# A helical minibinder against a Nitrospinota response regulator

The starting design is a 67-residue minibinder that lays two helices against a response regulator transcription factor from Nitrospinota. The target sequence may represent a single domain of that protein.

Target: MNNFITKNIRIIIADDHAVVRKGLVQIIDETPDMELIYQAGDGDEVLEKLPGLDVDVLLLDINMPGQTGWEVMQKVYNDHPDIKVVILSVSSEENYAKQFYKAGAAGYLTKDSAPEQLVEAIRKVADGGIYISQNFAEKMVSSLSSASDKALHENLSPRELQIFCMIGAGKTLTEIAKELELGVGTVGTYRSRILAKTTLKNNAQITNYAFKNNLVQ

Starting design: SRERRERVIRQFEEALEELRNIMAKLKRELRESSDEDEREELRYKMKMLSEFISSIEEQLEDYIRNN

Predicted complex (target, then binder):
Amino acid sequence: MNNFITKNIRIIIADDHAVVRKGLVQIIDETPDMELIYQAGDGDEVLEKLPGLDVDVLLLDINMPGQTGWEVMQKVYNDHPDIKVVILSVSSEENYAKQFYKAGAAGYLTKDSAPEQLVEAIRKVADGGIYISQNFAEKMVSSLSSASDKALHENLSPRELQIFCMIGAGKTLTEIAKELELGVGTVGTYRSRILAKTTLKNNAQITNYAFKNNLVQ
Amino acid sequence: SRERRERVIRQFEEALEELRNIMAKLKRELRESSDEDEREELRYKMKMLSEFISSIEEQLEDYIRNN
């Protein structure tokens, strides 16, 4: 029987959750054709180390401190196109997988299913292919909901929603106060509550959201 | 290599087949549904899945063009 000396798949893992990272590292260490090159705890560290390392696969947690997983993915895609990226996420984030694949991710795993799927995913993407399991694809689709696009305004009280829609239609706080027979300061208080509940930053974002969700004409 | 190229293309085609099977399931569910809220959610899921399938098809096309 001939013994092969094959090139190991060289891997970086980037995840700030020590328990998850340790579990995945153990699986890699137990896999003969894989070699862990580096462990990073944040996105800035990943980008700093990549130019000095010969890497085939990056396992990337999208929720690390520093630069977001999205920002890291785009830099890797542009600057290191030979590195294949497998995204790690929590289950509540599966509906965003489409955008990561569109941006060039080669695979997507949830952290709770990653131990069972990691080896197959790494091998497929190291070849230059794509990894999408049917179970993951079904979960991703089932997690999609028009309700997630509506969540921002659905936490608003009826009065807050009324004022939200009036802001979205381009009315000033003074105009809103006059129409609703409220003080301008009272309308300002409602606007502050609206921004806090929706995490929107300004009136332009309110307008864009309102049009996207058919709340204004 | 040519063998590696063919293997990668097959991997993309297998992933696309899985996604298209999910689309067929959604289409069947839509035909069988009379609840308008359920129908709206199914159409939303089908739209999002269609965009995803298209993005994977574009990646495969780019791979073929460059390899």

The binder's first helix follows the target from Lys124 and Asp127, along a loop containing Gly128, Gly129, Ile130 and Ile132, to a helix bearing Gln134 and Val141. The second helix reaches the target's Leu144 to Ser146 loop and, farther along, its Lys98 and Tyr101. All structures and binding effects described here are predictions, drawn from evaluating modelled interfaces rather than from measurement. Each mutant is compared with the parent sequence, meaning the best design up to that point.

## The hydrophobic loop and the second helix

Methionine in place of Ala15, on the binder's first helix, makes a poorer predicted binder. The alanine rests its methyl group against the target's Ile132, whereas the mutant cannot be placed on the target with confidence. A plausible reading is that the helix passes too close to the loop here to accommodate a long side chain, even a hydrophobic one. Alanine stays.

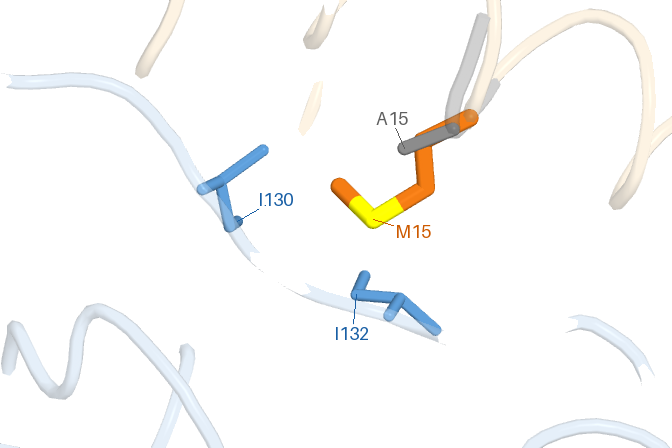
Methionine in place of Ala15, overlaid on the parent's pose near target Ile130 and Ile132, with the old side chain gray, the new one orange and target residues blue. Here and below, any dashes link polar atoms that lie close in one sampled model; some don't hold up in repeat predictions, and the text doesn't count them.

With glutamate in place of Gln59, on the second helix, computed binding goes down. The glutamine only grazes the target's Tyr101 and Ile130, and no reliable pose emerges for the mutant. The substitution preserves shape but adds a negative charge and removes a hydrogen-bond donor, either of which may be costly beside these largely nonpolar residues. It is not retained.

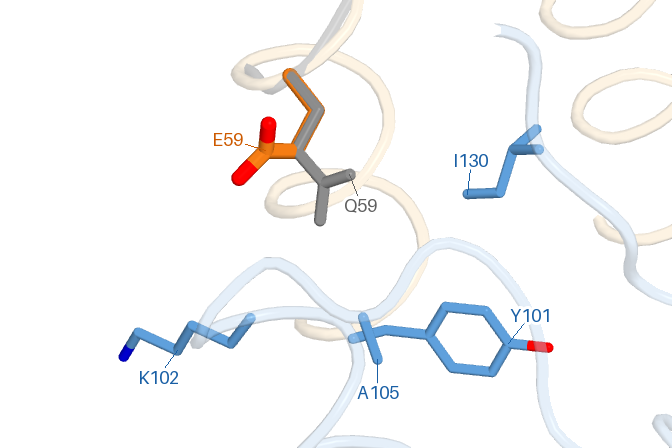
Glutamate in place of Gln59, overlaid on the parent's pose, with target Tyr101, Lys102, Ala105 and Ile130.

A mutant combining aspartate in place of Glu41 with leucine in place of Phe52 comes out behind in the prediction. On the parent's second helix, Glu41 hydrogen-bonds to the target's Ser145 and Ser146, while Phe52 sits among its Lys98, Tyr101, Ile132 and Met140. Both replacements are smaller and might fall short of these partners. The mutant's placement is uncertain, however, and the loss cannot be assigned to either substitution. Both are set aside.

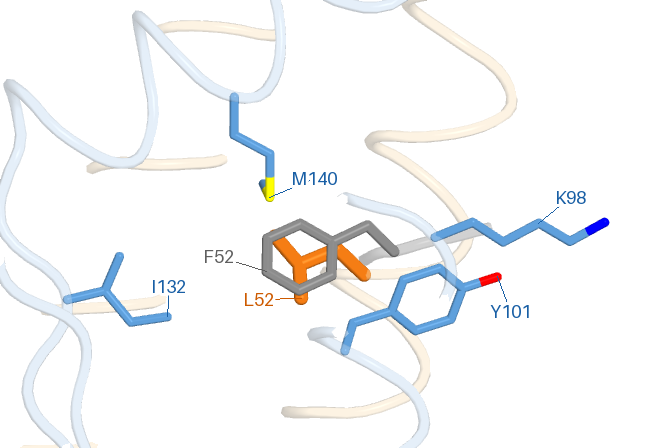
Leucine in place of Phe52, with target Lys98, Tyr101, Ile132 and Met140.

Aspartate in place of Glu51 is expected to hurt. The glutamate forms a salt bridge from the second helix to the target's Lys98. Aspartate offers the same charge on a side chain one carbon shorter, which suggests that reach matters, although there is no dependable model of the mutant complex to confirm it. The parent sequence remains the starting design.

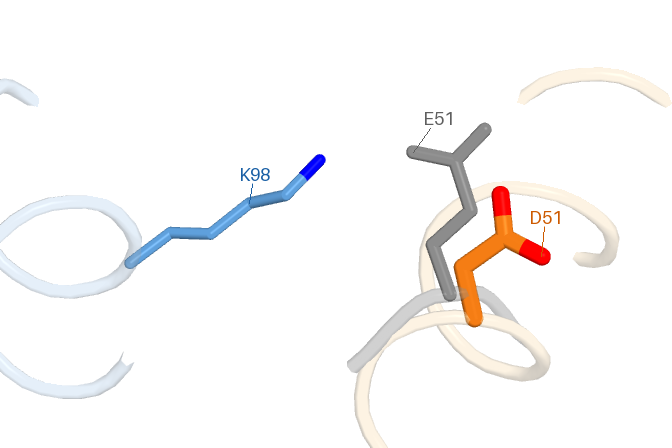
Aspartate in place of Glu51, beside target Lys98.

## The target surface from Asp127 to Gln134

Alanine in place of Glu18 sends computed binding up. The glutamate, on the first helix, lies against the target's Gln134 and hydrogen-bonds to its backbone; alanine keeps the contact without the bond. The contacts alone do not explain the gain. Alanine favors helix formation, and it may also avoid the cost of partly burying a charge. This mutant becomes the parent sequence.

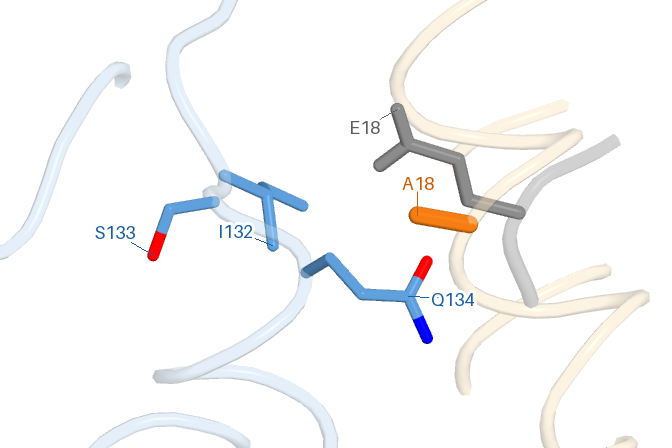
Alanine in place of Glu18, with target Ile132, Ser133 and Gln134.

With lysine in place of Arg7 and glutamine in place of Leu26, the modelled interface deteriorates sharply. These positions lie toward opposite ends of the first helix, where Arg7 forms a salt bridge with the target's Asp127 and Leu26 lightly brushes its Val141. The mutant has no well-defined position on the target. Lysine may pair less well with the aspartate, and glutamine puts a polar group by a hydrophobic surface, but this mutant cannot separate the two effects. Neither is kept.

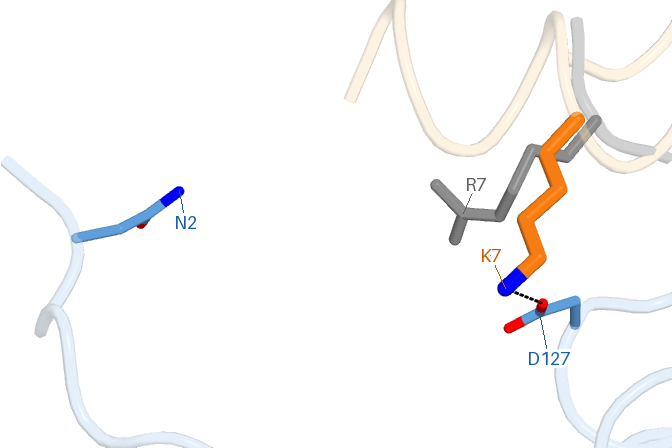
Lysine in place of Arg7, with target Asn2 and Asp127.

Lysine in place of Arg4 leaves computed binding essentially unchanged. Near the start of the first helix, the arginine hydrogen-bonds to the backbone of the target's Ala126 and Asp127. Lysine loses those bonds but still leans on Asp127, and the binder's Gln11 gains a contact with the target's Gly129. The bonds therefore seem dispensable, though without a predicted gain the parent keeps arginine.

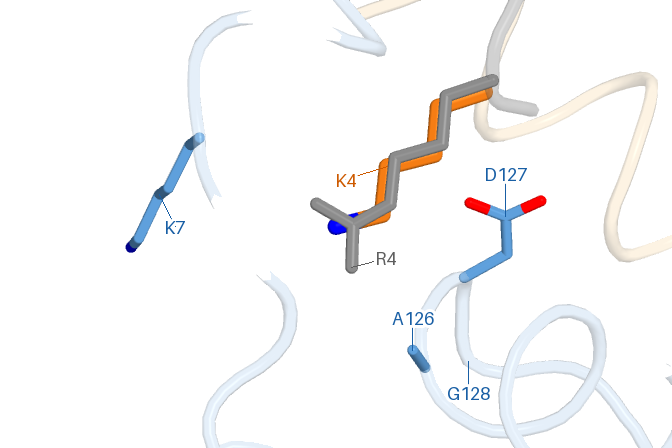
Lysine in place of Arg4, with the target's Lys7, Ala126, Asp127 and Gly128.

Lysine in place of Arg7, now paired with valine in place of Ile56, comes out about level in the prediction. The lysine gives up the salt bridge to the target's Asp127 and finds no stable partner, while valine, on the second helix, preserves the contact with the target's Ile130. Elsewhere, the binder's Arg4, Glu14 and Phe52 lose interactions with the target's Ala126, Lys124 and Lys98 respectively, and binder Tyr44 gains a contact with target Asp149.

Tolerance of lysine here points toward glutamine at position 26 as the cause of the earlier large loss, although that substitution is never examined alone. The parent sequence is unchanged.

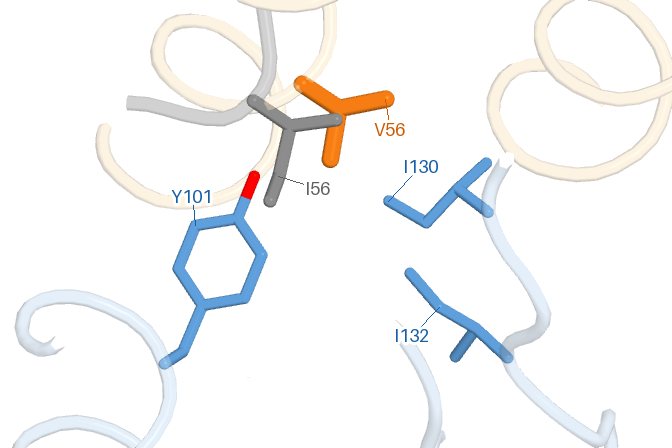
Valine in place of Ile56, with target Tyr101, Ile130 and Ile132.

Leucine in place of Phe12 yields a far poorer predicted binder. The phenylalanine extends from the first helix over the target's Gly129 and Ile130, and with leucine no convincing complex is obtained. Because glycine leaves the loop backbone exposed, a flat ring can probably cover it in a way that a branched aliphatic side chain cannot. Phenylalanine remains.

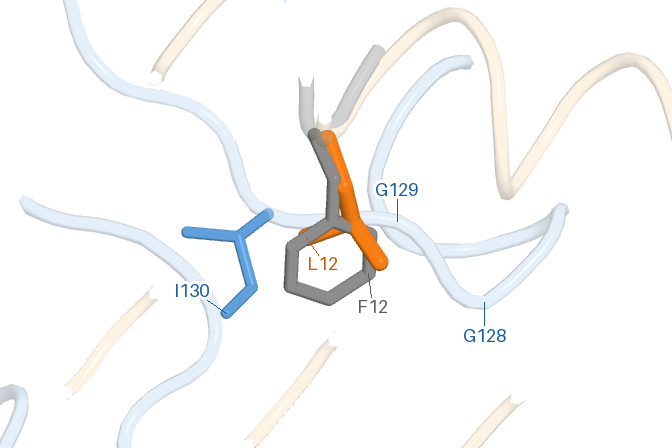
Leucine in place of Phe12, with target Gly128, Gly129 and Ile130.

## The flanks of the interface

When leucine stands in place of Ser55, the modelled interface improves. The serine, on the second helix, scarcely reaches the target's Lys102, whereas leucine settles against both Tyr101 and Lys102. An aromatic ring and the hydrocarbon stem of a lysine offer nonpolar surface, and covering it is the likely source of the gain. Leucine joins Ala18 in the parent sequence.

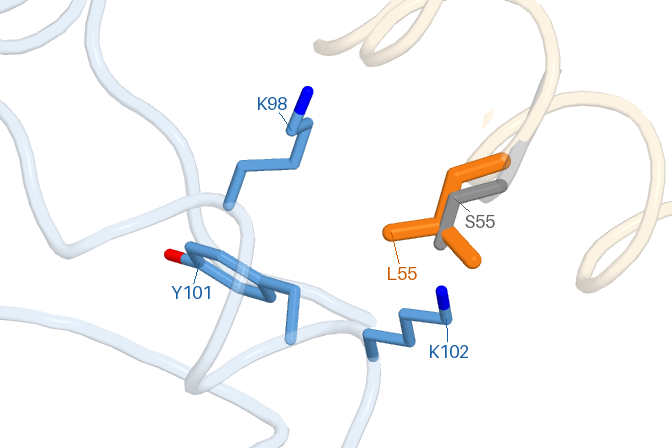
Leucine in place of Ser55, with target Lys98, Tyr101 and Lys102.

Tyrosine in place of Gln11, on the first helix, comes out ahead in the prediction. Glutamine contacts only the target's Lys124. Tyrosine retains that contact, extends to the target's Asp127 and Gly129, and hydrogen-bonds to Asp127; the binder's Asn21 also gains a hydrogen bond to the target's Gln134. A broad ring with a polar tip appears well suited to this mixture of backbone and charged side chains, and the substitution is carried forward.

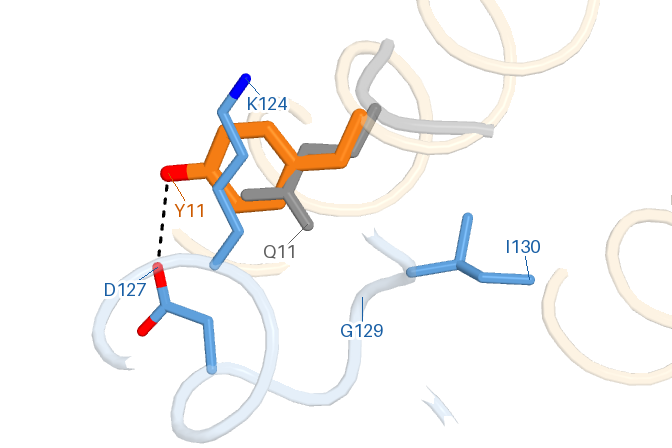
Tyrosine in place of Gln11, with target Lys124, Asp127, Gly129 and Ile130.

Glutamine in place of Glu41 is expected to make little difference. The glutamate touches the target's Ser145 and bonds to both the side chain and backbone of Ser146, while glutamine keeps only the backbone bond. Negative charge thus seems unnecessary here, although whether the shorter aspartate would be tolerated alone remains open. The parent retains glutamate.

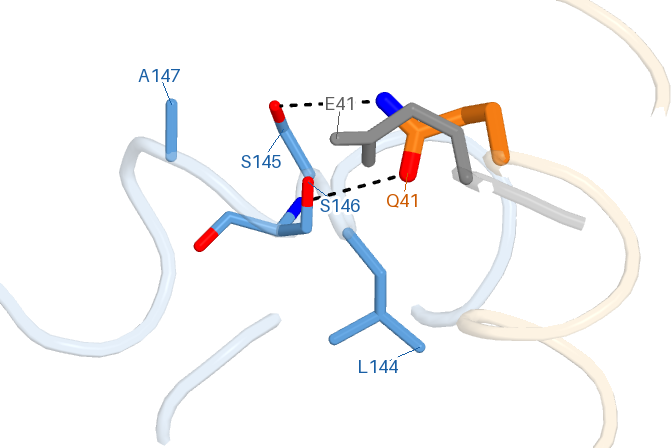
Glutamine in place of Glu41, with target Leu144, Ser145, Ser146 and Ala147.

## The central loop and the adjoining target helix

Computed binding falls with valine in place of Ala15. Valine touches the target's Ile130 as well as Ile132, but the binder's Tyr11, Ala18 and Leu19 lose their respective contacts with the target's Gly129, Gln134 and Ile132. The extra bulk may prop the helix away from the loop. Together with the methionine mutant, this argues for a very small residue at this position, and alanine is kept.

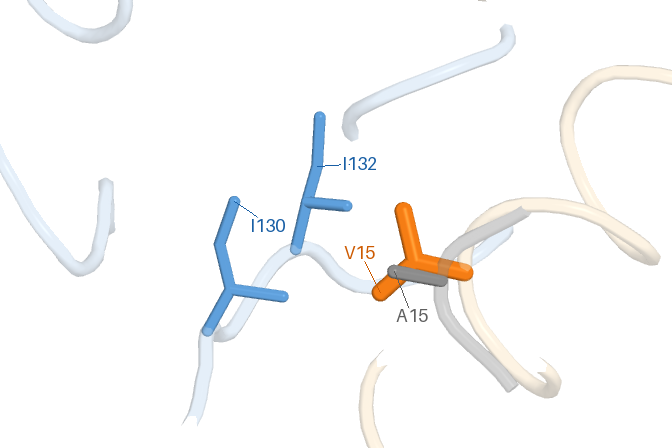
Valine in place of Ala15, with target Ile130 and Ile132.

With tyrosine in place of Phe12, the modelled interface holds steady. Both rings lie on the target's Gly129 and Ile130, and the added hydroxyl makes no new bond. Set against the large predicted loss with leucine, this supports the inference that the aromatic ring is what matters. Phenylalanine stays in the parent sequence.

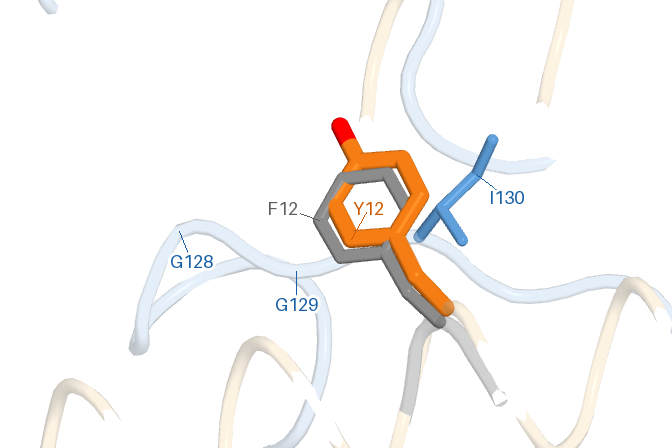
Tyrosine in place of Phe12, with target Gly128, Gly129 and Ile130.

The mutant with valine in place of Ile22 and phenylalanine in place of Met48 is a better predicted binder. On the first helix, valine preserves isoleucine's contacts with the target's Ala137, Glu138 and Val141. On the second, methionine meets only the target's Leu144, whereas phenylalanine also reaches Lys98 and Met140. The binder's Ile56 meanwhile loses touch with the target's Ile130. The ring's wider coverage is a possible explanation, but neither substitution is isolated, so the gain belongs to the pair. Both enter the parent sequence.

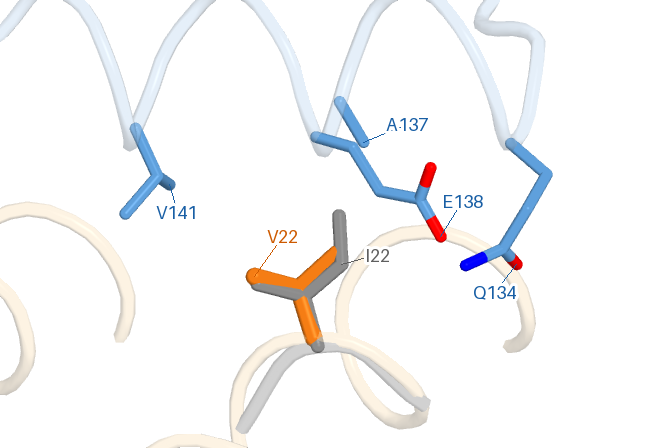
Valine in place of Ile22, with target Gln134, Ala137, Glu138 and Val141.

Serine in place of Ala18 has no appreciable effect on computed binding. It exchanges alanine's contact with the target's Gln134 for hydrogen bonds to the backbone of Ile132 and Gln134. Those bonds may just offset the cost of removing water from the hydroxyl and serine's weaker preference for helices. Small size seems to count for more than hydrogen bonding here, given the result with glutamate. Alanine is retained.

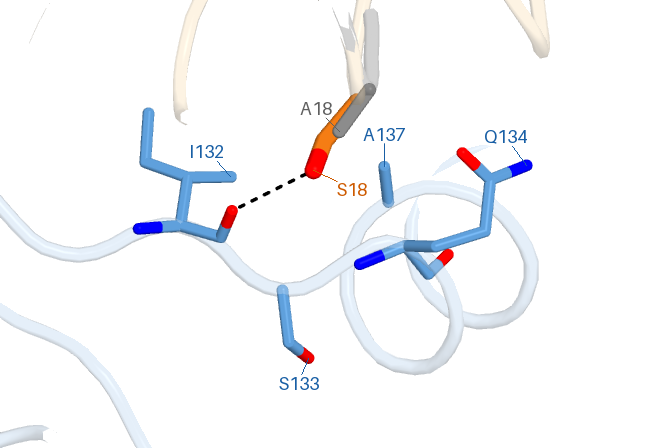
Serine in place of Ala18, with target Ile132, Ser133, Gln134 and Ala137.

## The interface as a whole

The best design of the series differs from the start by carrying Tyr11, Ala18, Val22, Phe48 and Leu55. It is a far better predicted binder, and its interface is modelled with confidence.

Final design: SRERRERVIRYFEEALEALRNVMAKLKRELRESSDEDEREELRYKMKFLSEFISLIEEQLEDYIRNN

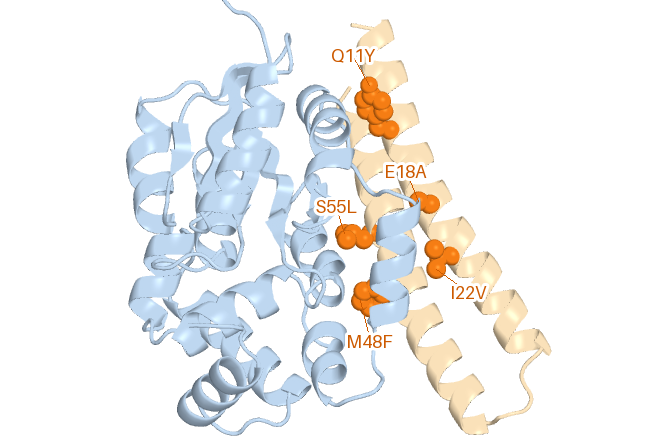
The final complex, with the target pale blue, the binder pale orange and the side chains that differ from the start as orange spheres.

On the binder's first helix, the predictions favor aromatic rings over the target's glycine-containing loop: tyrosine at position 11, where it also bonds to target Asp127, and phenylalanine or tyrosine at 12. They favor small residues where the helix passes the target's Ile132 and Gln134, namely alanine at 15 and alanine or serine at 18. Hydrophobic residues at 22 and, less certainly, 26 appear to suit the surface around target Val141.

On the second helix, the predictions favor leucine at 55 against the target's Tyr101 and Lys102, glutamate at 51 to reach its Lys98, and neutral glutamine at 59. Phenylalanines at 48 and 52 cover the area around target Met140, although the evidence for each comes from paired substitutions. The polar contacts of binder positions 4, 7 and 41 appear more forgiving. The changes to avoid, as predicted, are added bulk at 15, loss of the ring at 12, glutamate at 18 or 59 and a shortened acid at 51, along with the pairings of Lys7 with Gln26 and Asp41 with Leu52.